# Fitting a nanobody to a bacterial acetyltransferase

How can one binder satisfy a surface that mixes greasy side chains, charges of both signs and exposed backbone? It must cover the nonpolar patches without stranding polar groups away from water or a partner. This is the problem posed by a putative N-acetyltransferase from Aeromonas diversa, and the binder here is a nanobody (VHH).

Target sequence: MTLTLRYEPLQSHHLKALAEVLMSPAVYQHIGGEVPPLHQFTLGLERAIAGPPAHCQDQRWLNYLVRSESGAILGRLEATIHHQIAEVAFLLSPDYWGRGIGTRALTWLHDEIYRVSGVREYWATTVHDNLRCQHLLTRCGYQGCAVPTHPLLSYDEGDLVFRYIMAV

Starting nanobody: EVQLVESGGGLVQPGGSLRLSCAASGFTFSSNDMSWVRQAPGKGLEWVSYISSGGDTINYADSVKGRFTISRDNSKNTLYLQMNSLRAEDTASYYCARDTAYAIFSGVWGQGTLVTVSS

Here is the predicted structure of the unmutated complex.
Amino acid sequence: MTLTLRYEPLQSHHLKALAEVLMSPAVYQHIGGEVPPLHQFTLGLERAIAGPPAHCQDQRWLNYLVRSESGAILGRLEATIHHQIAEVAFLLSPDYWGRGIGTRALTWLHDEIYRVSGVREYWATTVHDNLRCQHLLTRCGYQGCAVPTHPLLSYDEGDLVFRYIMAV
Amino acid sequence: EVQLVESGGGLVQPGGSLRLSCAASGFTFSSNDMSWVRQAPGKGLEWVSYISSGGDTINYADSVKGRFTISRDNSKNTLYLQMNSLRAEDTASYYCARDTAYAIFSGVWGQGTLVTVSS
Repeated sequence: MTLTLRYEPLQSHHLKALAEVLMSPAVYQHIGGEVPPLHQFTLGLERAIAGPPAHCQDQRWLNYLVRSESGAILGRLEATIHHQIAEVAFLLSPDYWGRGIGTRALTWLHDEIYRVSGVREYWATTVHDNLRCQHLLTRCGYQGCAVPTHPLLSYDEGDLVFRYIMAV
Repeated sequence: EVQLVESGGGLVQPGGSLRLSCAASGFTFSSNDMSWVRQAPGKGLEWVSYISSGGDTINYADSVKGRFTISRDNSKNTLYLQMNSLRAEDTASYYCARDTAYAIFSGVWGQGTLVTVSS
């Protein structure tokens, strides 16, 4: 029996509950950092909700909350659409890892990006030691590739780069 | 380890001036666009100003145009915000940020510096 997932736009009233499920060493170990202070976690999400500033008018930001059918908050999804591509990112509560939820959420995100924008080319970056993320991306059809010459906003030096072109 | 440390906030009367600084470390500052953002008490986040890595492109929010000046010194890994003609509505915590705009939870934020404009 497959767990039913719900997706909804991220809003400011979600932020406290999201911090409770995502601010853990296990989550941040996999994205190459330390758990930020609550204030900084909240500030980052408020920026995502506020949307692109005036100097980023060529970008579109998508941010979603992931819930179980029971209403439990599982994590969040993010996409930045620019230059006919979308850069994707996701975080899930460690309580829900290893259950296929990441694959289903990312697949939903690809479909949603296509529905709202027509974009079919998706990119993600991650670090070498985040094997869970690498395996998840591979299961979703991403392939590792060289750093592109076109803009890749999420790229930090030393990151692995993954690309997926979705068939429609 | 990427760090941004803001300083220069304080209490100032309307019409006064403050200069904020942001010391950057742990990344190639000269290769990164930078922004100032602010958050007034109980309000959402507001973008204030942007400067490109080379300093040749600069933008301001309409609410601060003509009063605030963003600058950078790439040799000192430091971002600045000169705030003149301050108003009560400029009261906020001010944050510098690496303007990669996007990366999930990898956005680099300072701890902020509080500016209070009050008579």

All structures here are predicted, and every verdict on binding is computed from their interfaces rather than measured. Residues are numbered sequentially along each chain, not by an antibody scheme. The starting design, which has no reliable modelled pose, is the first running best.

## Y50P

Q: Proline replaces the binder's Tyr50 in CDR2, which has no dependable contacts yet. Is Y50P predicted to be harmful or helpful?

A: Very helpful, apparently. A credible pose emerges, with Pro50 against target His55. The compact ring may let that target loop approach where tyrosine is too bulky. Y50P is carried forward as the running best.

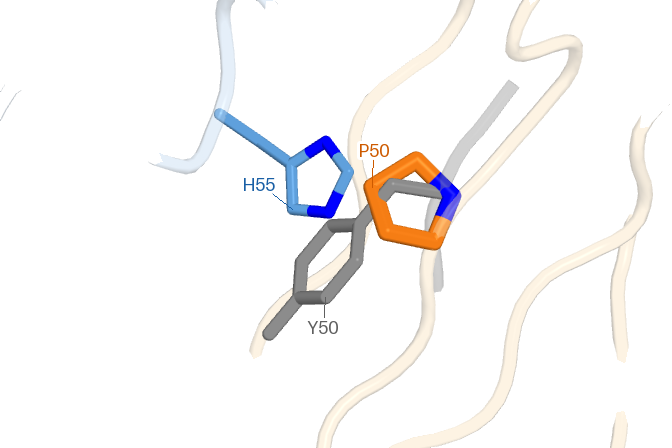
Y50P beside target His55, with the old side chain gray, the new one orange and target residues blue. These views use one predicted model apiece and draw its polar contacts as dashes; the text counts only contacts that most of the models share.

## S35L

Q: The binder's Ser35, in CDR1, only grazes target His55. Would you expect S35L to improve, impair or maintain binding?

A: It likely impairs it, and is set aside. Leucine merely brushes target Arg47 and His55, while binder Trp47 loses its packing on His55. The added bulk may disturb neighbors while gaining little itself.

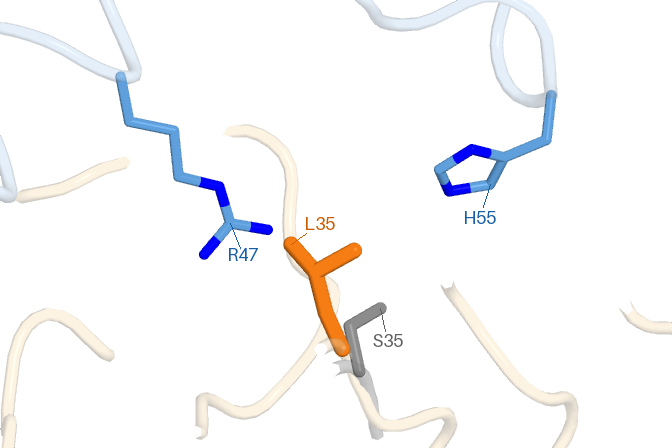
S35L with target Arg47 and His55.

## S106Y

Q: The binder's Ser106, in CDR3, rests on target Pro36. Does S106Y weaken or strengthen the modelled association?

A: It weakens it, so serine stays. Tyrosine reaches target Ile31, but binder Tyr102 loses its packing on target Glu78 and its hydrogen bond to the Glu87 backbone. With CDR3 as it stands, the ring seems to fit at a neighbor's expense.

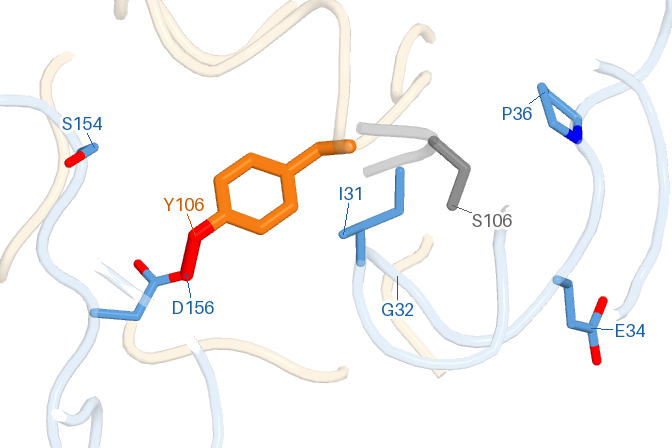
S106Y with target Ile31, Gly32, Glu34, Pro36, Ser154 and Asp156.

## R98Y

Q: The binder's Arg98, in CDR3, forms a salt bridge with target Asp156, and its backbone hydrogen-bonds to target Arg47. Is R98Y predicted to hurt or help?

A: It hurts badly, and is dropped. No reliable pose remains. Neutral tyrosine cannot reproduce the charge pair, which probably anchors the loop.

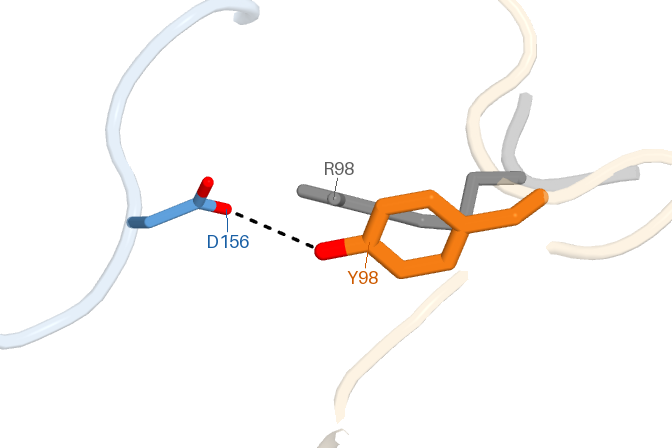
R98Y with target Asp156.

## A103P

Q: The binder's Ala103, in CDR3, sits against target Gly44. Should A103P improve, impair or maintain predicted binding?

A: It likely impairs it, so alanine stays. Proline touches target Ser154 instead, and binder Tyr102 loses its packing on target Glu78, Ala89 and Ser154. A small methyl group may suit the helix surface at Gly44 better.

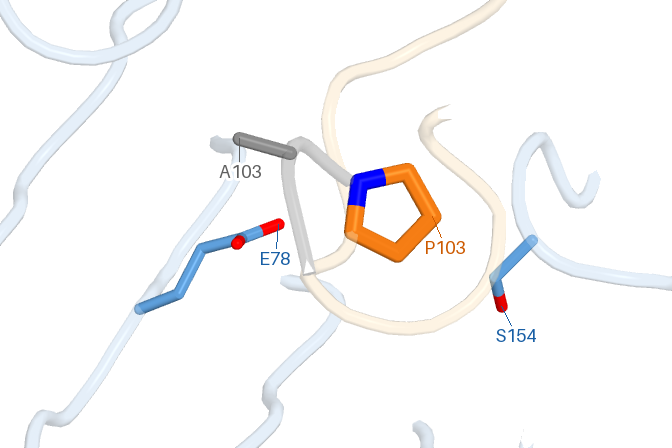
A103P with target Glu78 and Ser154, the old binder superimposed on the new pose.

## D99H and I104Q

Q: In the binder's CDR3, Asp99 packs against and hydrogen-bonds to target His55, while Ile104 lies on target Arg76, Glu78, Ala89 and Leu91. Do D99H and I104Q together weaken or strengthen the computed association?

A: They weaken it greatly, leaving no trustworthy pose, and neither is kept. Losing an acidic partner for His55 could be costly, as could putting an amide on a partly nonpolar patch. This variant cannot separate the two.

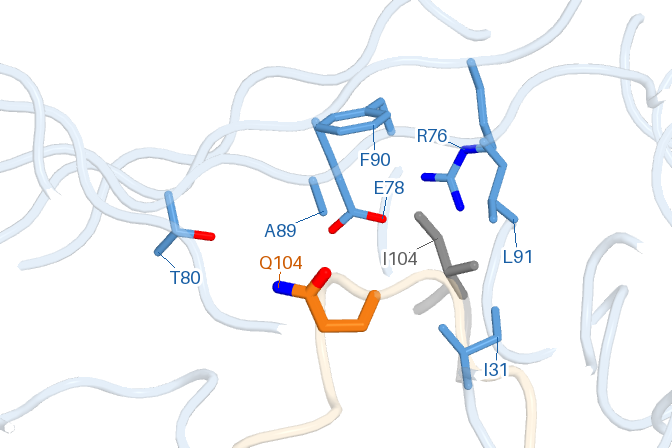
I104Q with target Ile31, Arg76, Glu78, Thr80, Ala89, Phe90 and Leu91, the variant superimposed on the earlier pose.

## A103S

Q: Serine adds a hydroxyl to the binder's Ala103, which touches target Gly44. Is A103S expected to be harmful or helpful?

A: Harmful, apparently, and it is discarded. Ser103 hydrogen-bonds to target Glu78 but, like proline, gives up Gly44. The new bond may not repay the lost packing and the cost of stripping water from polar groups.

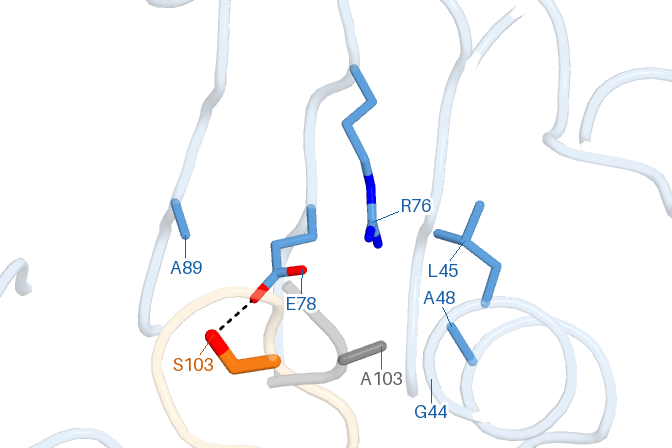
A103S with target Gly44, Leu45, Ala48, Arg76, Glu78 and Ala89.

## S106I

Q: The binder's Ser106 still lies on target Pro36. What is your estimate for S106I: improved, impaired or unchanged binding?

A: Likely impaired, so the running best stands. Isoleucine leaves Pro36 and hardly reaches target Asp156. The branched side chain seems to find no nonpolar seat to compensate.

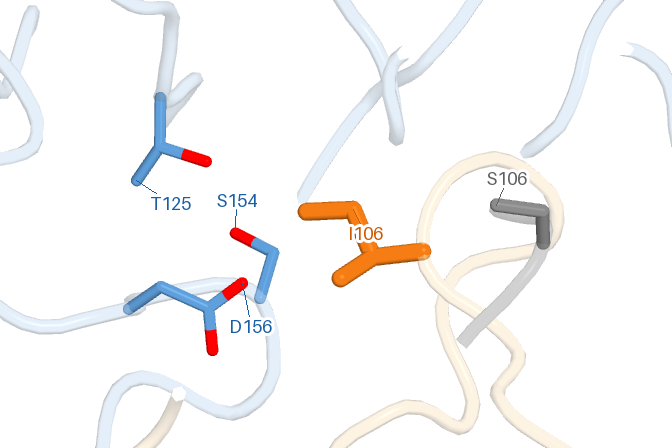
S106I with target Thr125, Ser154 and Asp156, the old binder superimposed on the new pose.

## T100D

Q: The binder's Thr100, in CDR3, hydrogen-bonds through its backbone to target Arg47. Does T100D weaken or strengthen the predicted association?

A: It weakens it sharply, and is not kept. The model no longer settles on a pose. The contacts do not explain this, since aspartate has the same backbone and might be expected to suit a nearby arginine.

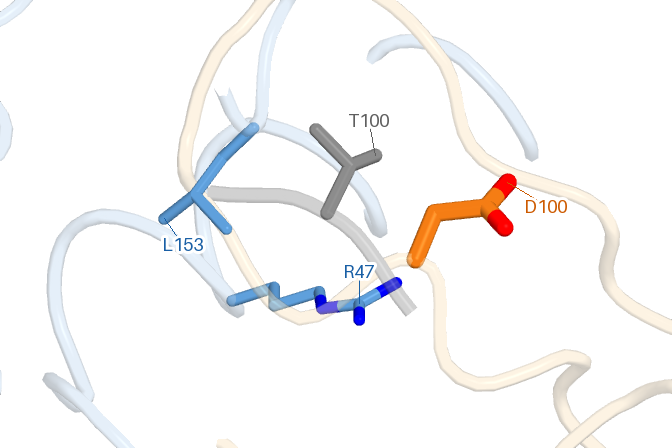
T100D with target Arg47 and Leu153.

## S35P and D99G

Q: The binder's Ser35 skims target His55, and its Asp99 packs on and hydrogen-bonds to the same residue. Are S35P and D99G together predicted to be harmful or helpful?

A: Very harmful, apparently. No convincing pose survives, and both are dropped. Glycine removes the side chain that meets His55, while proline may distort the binder's strand. Both variants that replace Asp99 lose the pose, but each carries a second replacement, so its role remains an inference.

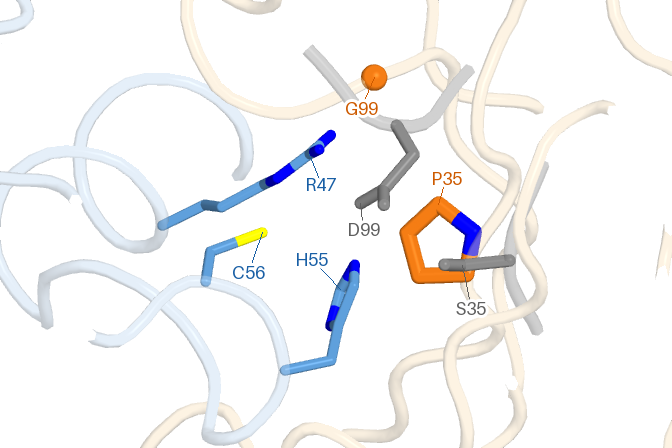
D99G and S35P with target Arg47, His55 and Cys56.

## T28P

Q: The binder's Thr28, in CDR1, hydrogen-bonds to target Glu157. Would you expect T28P to improve, impair or maintain binding?

A: It likely impairs it, so threonine stays. Pro28 makes no consistent contact with the target, probably because it has neither a hydroxyl nor a backbone NH to offer the carboxylate.

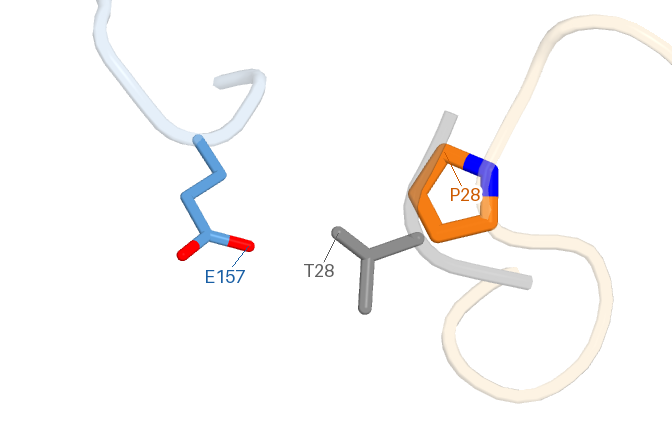
T28P with target Glu157.

## A101P and Y102H

Q: The binder's Ala101, in CDR3, touches target Trp61 and Thr80. Its Tyr102 packs on target Glu78, Glu87, Val88, Ala89 and Ser154, and hydrogen-bonds to the backbone of Glu87 and Val88. Do A101P and Y102H together weaken or strengthen the modelled association?

A: They strengthen it, and both enter the running best. Pro101 keeps alanine's contacts and adds target Leu153. His102 retains Ser154, hydrogen-bonds to Glu78 and bonds through its backbone to target Arg47. A stiffer loop and a polar partner for Glu78 may both contribute, but neither replacement can be credited alone.

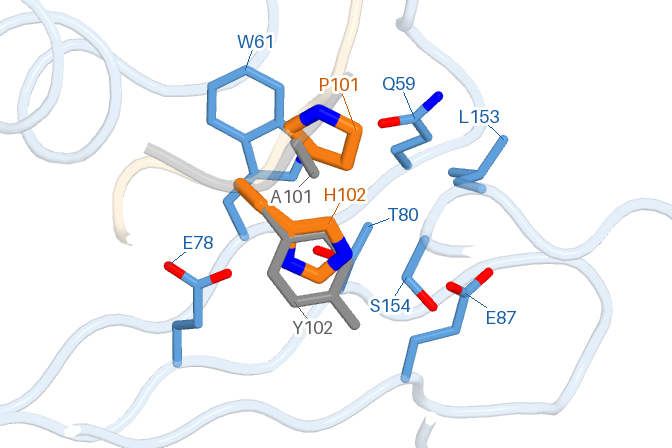
Y102H and A101P with target Gln59, Trp61, Glu78, Thr80, Glu87, Leu153 and Ser154.

## S106Y with Pro101 and His102

Q: The binder's Ser106 now packs on target Tyr28 and Pro36 and hydrogen-bonds to the backbone of target Ile31 and Glu34. Is S106Y predicted to be harmful or helpful here?

A: Helpful, apparently, and it joins the running best. The pose shifts, with Tyr106 packing on target Ile31 and Leu91 and bonding through its backbone to target Tyr28. Binder Ile104 gains contact with target Arg47. The same replacement scored as harmful earlier, so the altered CDR3 probably lets the ring reach this nonpolar patch at less cost.

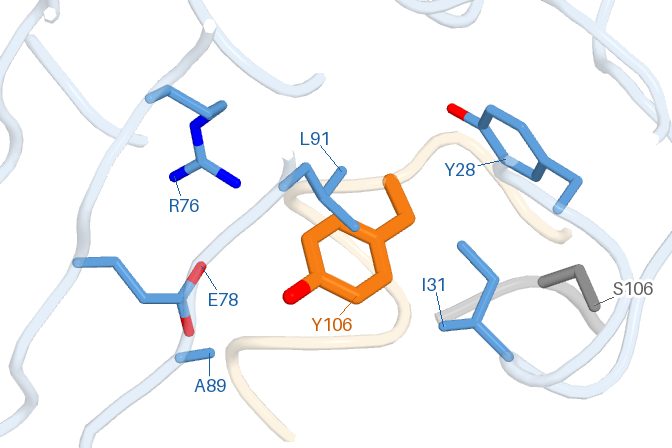
S106Y with target Tyr28, Ile31, Arg76, Glu78, Ala89 and Leu91, the old binder superimposed on the new pose.

## F105L

Q: The binder's Phe105, in CDR3, packs on target Ala48, Trp61 and Glu78. Should F105L improve, impair or maintain computed binding?

A: It likely impairs it, so phenylalanine stays. Leucine finds no lasting contact, the pose moves, and binder Tyr106 loses its bond to target Tyr28. Being nonpolar seems insufficient here without the reach and flat face of a ring.

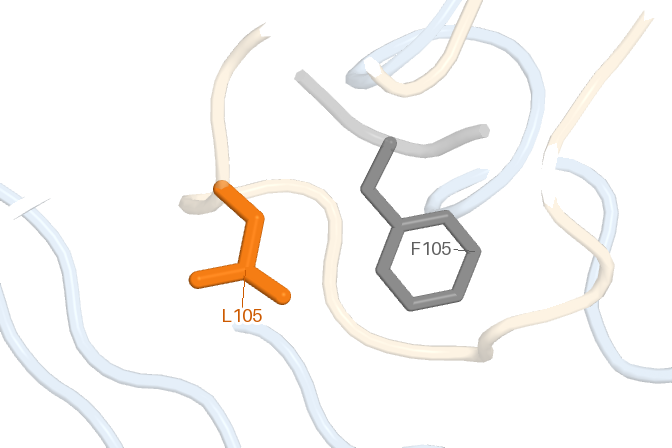
F105L, the old binder superimposed on the new pose, with no target residue near enough to draw.

## H102S

Q: The binder's His102 hydrogen-bonds to target Glu78 and packs on target Ser154. Does H102S weaken or strengthen the predicted association?

A: It weakens it, so histidine stays. Serine keeps the Glu78 bond but loses Ser154, and the pose shifts. Histidine may be just large enough to serve both partners.

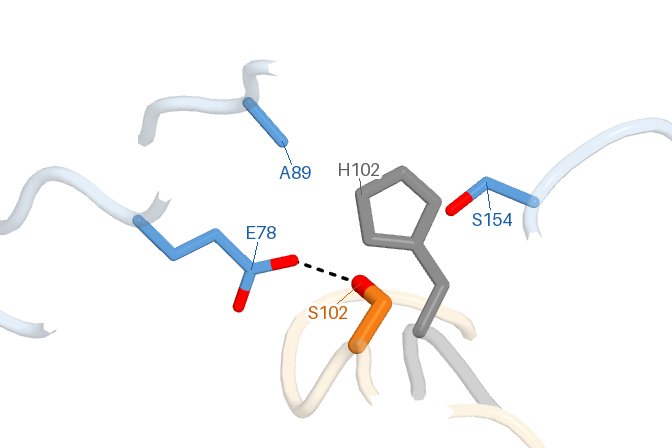
H102S with target Glu78, Ala89 and Ser154.

## The resulting design

The best design overall carries Y50P, A101P, Y102H and S106Y. Its interface is modelled with confidence, and it is predicted to bind far better than the start.

Final sequence: EVQLVESGGGLVQPGGSLRLSCAASGFTFSSNDMSWVRQAPGKGLEWVSPISSGGDTINYADSVKGRFTISRDNSKNTLYLQMNSLRAEDTASYYCARDTPHAIFYGVWGQGTLVTVSS

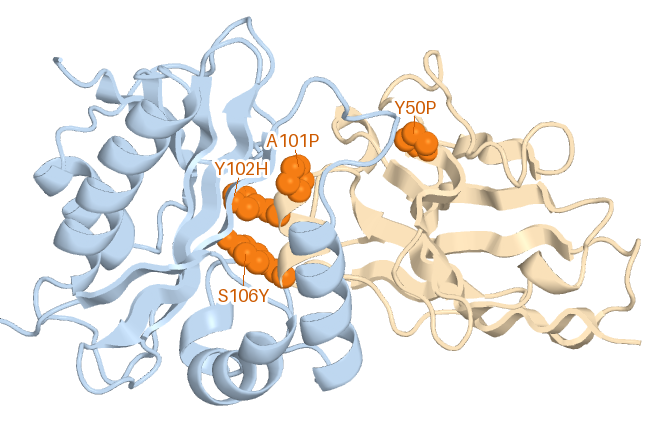
The whole final complex, with the target pale blue, the binder pale orange and side chains that differ from the start as orange spheres.

## What this target wants

The predictions favor polar partners for the target's acids: binder Arg98 and Asn32 for Asp156, Thr28 for Glu157, and His102 for Glu78. At target His55, they favor compact binder Pro50 alongside Trp47 and hydrogen-bonding Asp99.

For packing, they favor rings in the binder's CDR3: Phe105 on target Ala48 and Trp61, Pro101 on Leu153, and Tyr106 on Ile31 and Leu91. That tyrosine pays off only with Pro101 and His102 present. The framework also takes part, with binder Gln39, Leu45 and Trp109 lying on the target helix around Leu43, though these positions go untested.

In the binder, the predictions argue against removing the charge at 98, adding an acid at 100, putting proline at 28, enlarging Ser35 or Ala103, and shrinking His102 or Phe105. Replacing Asp99 or Ile104 also looks risky, although that evidence comes only from paired replacements.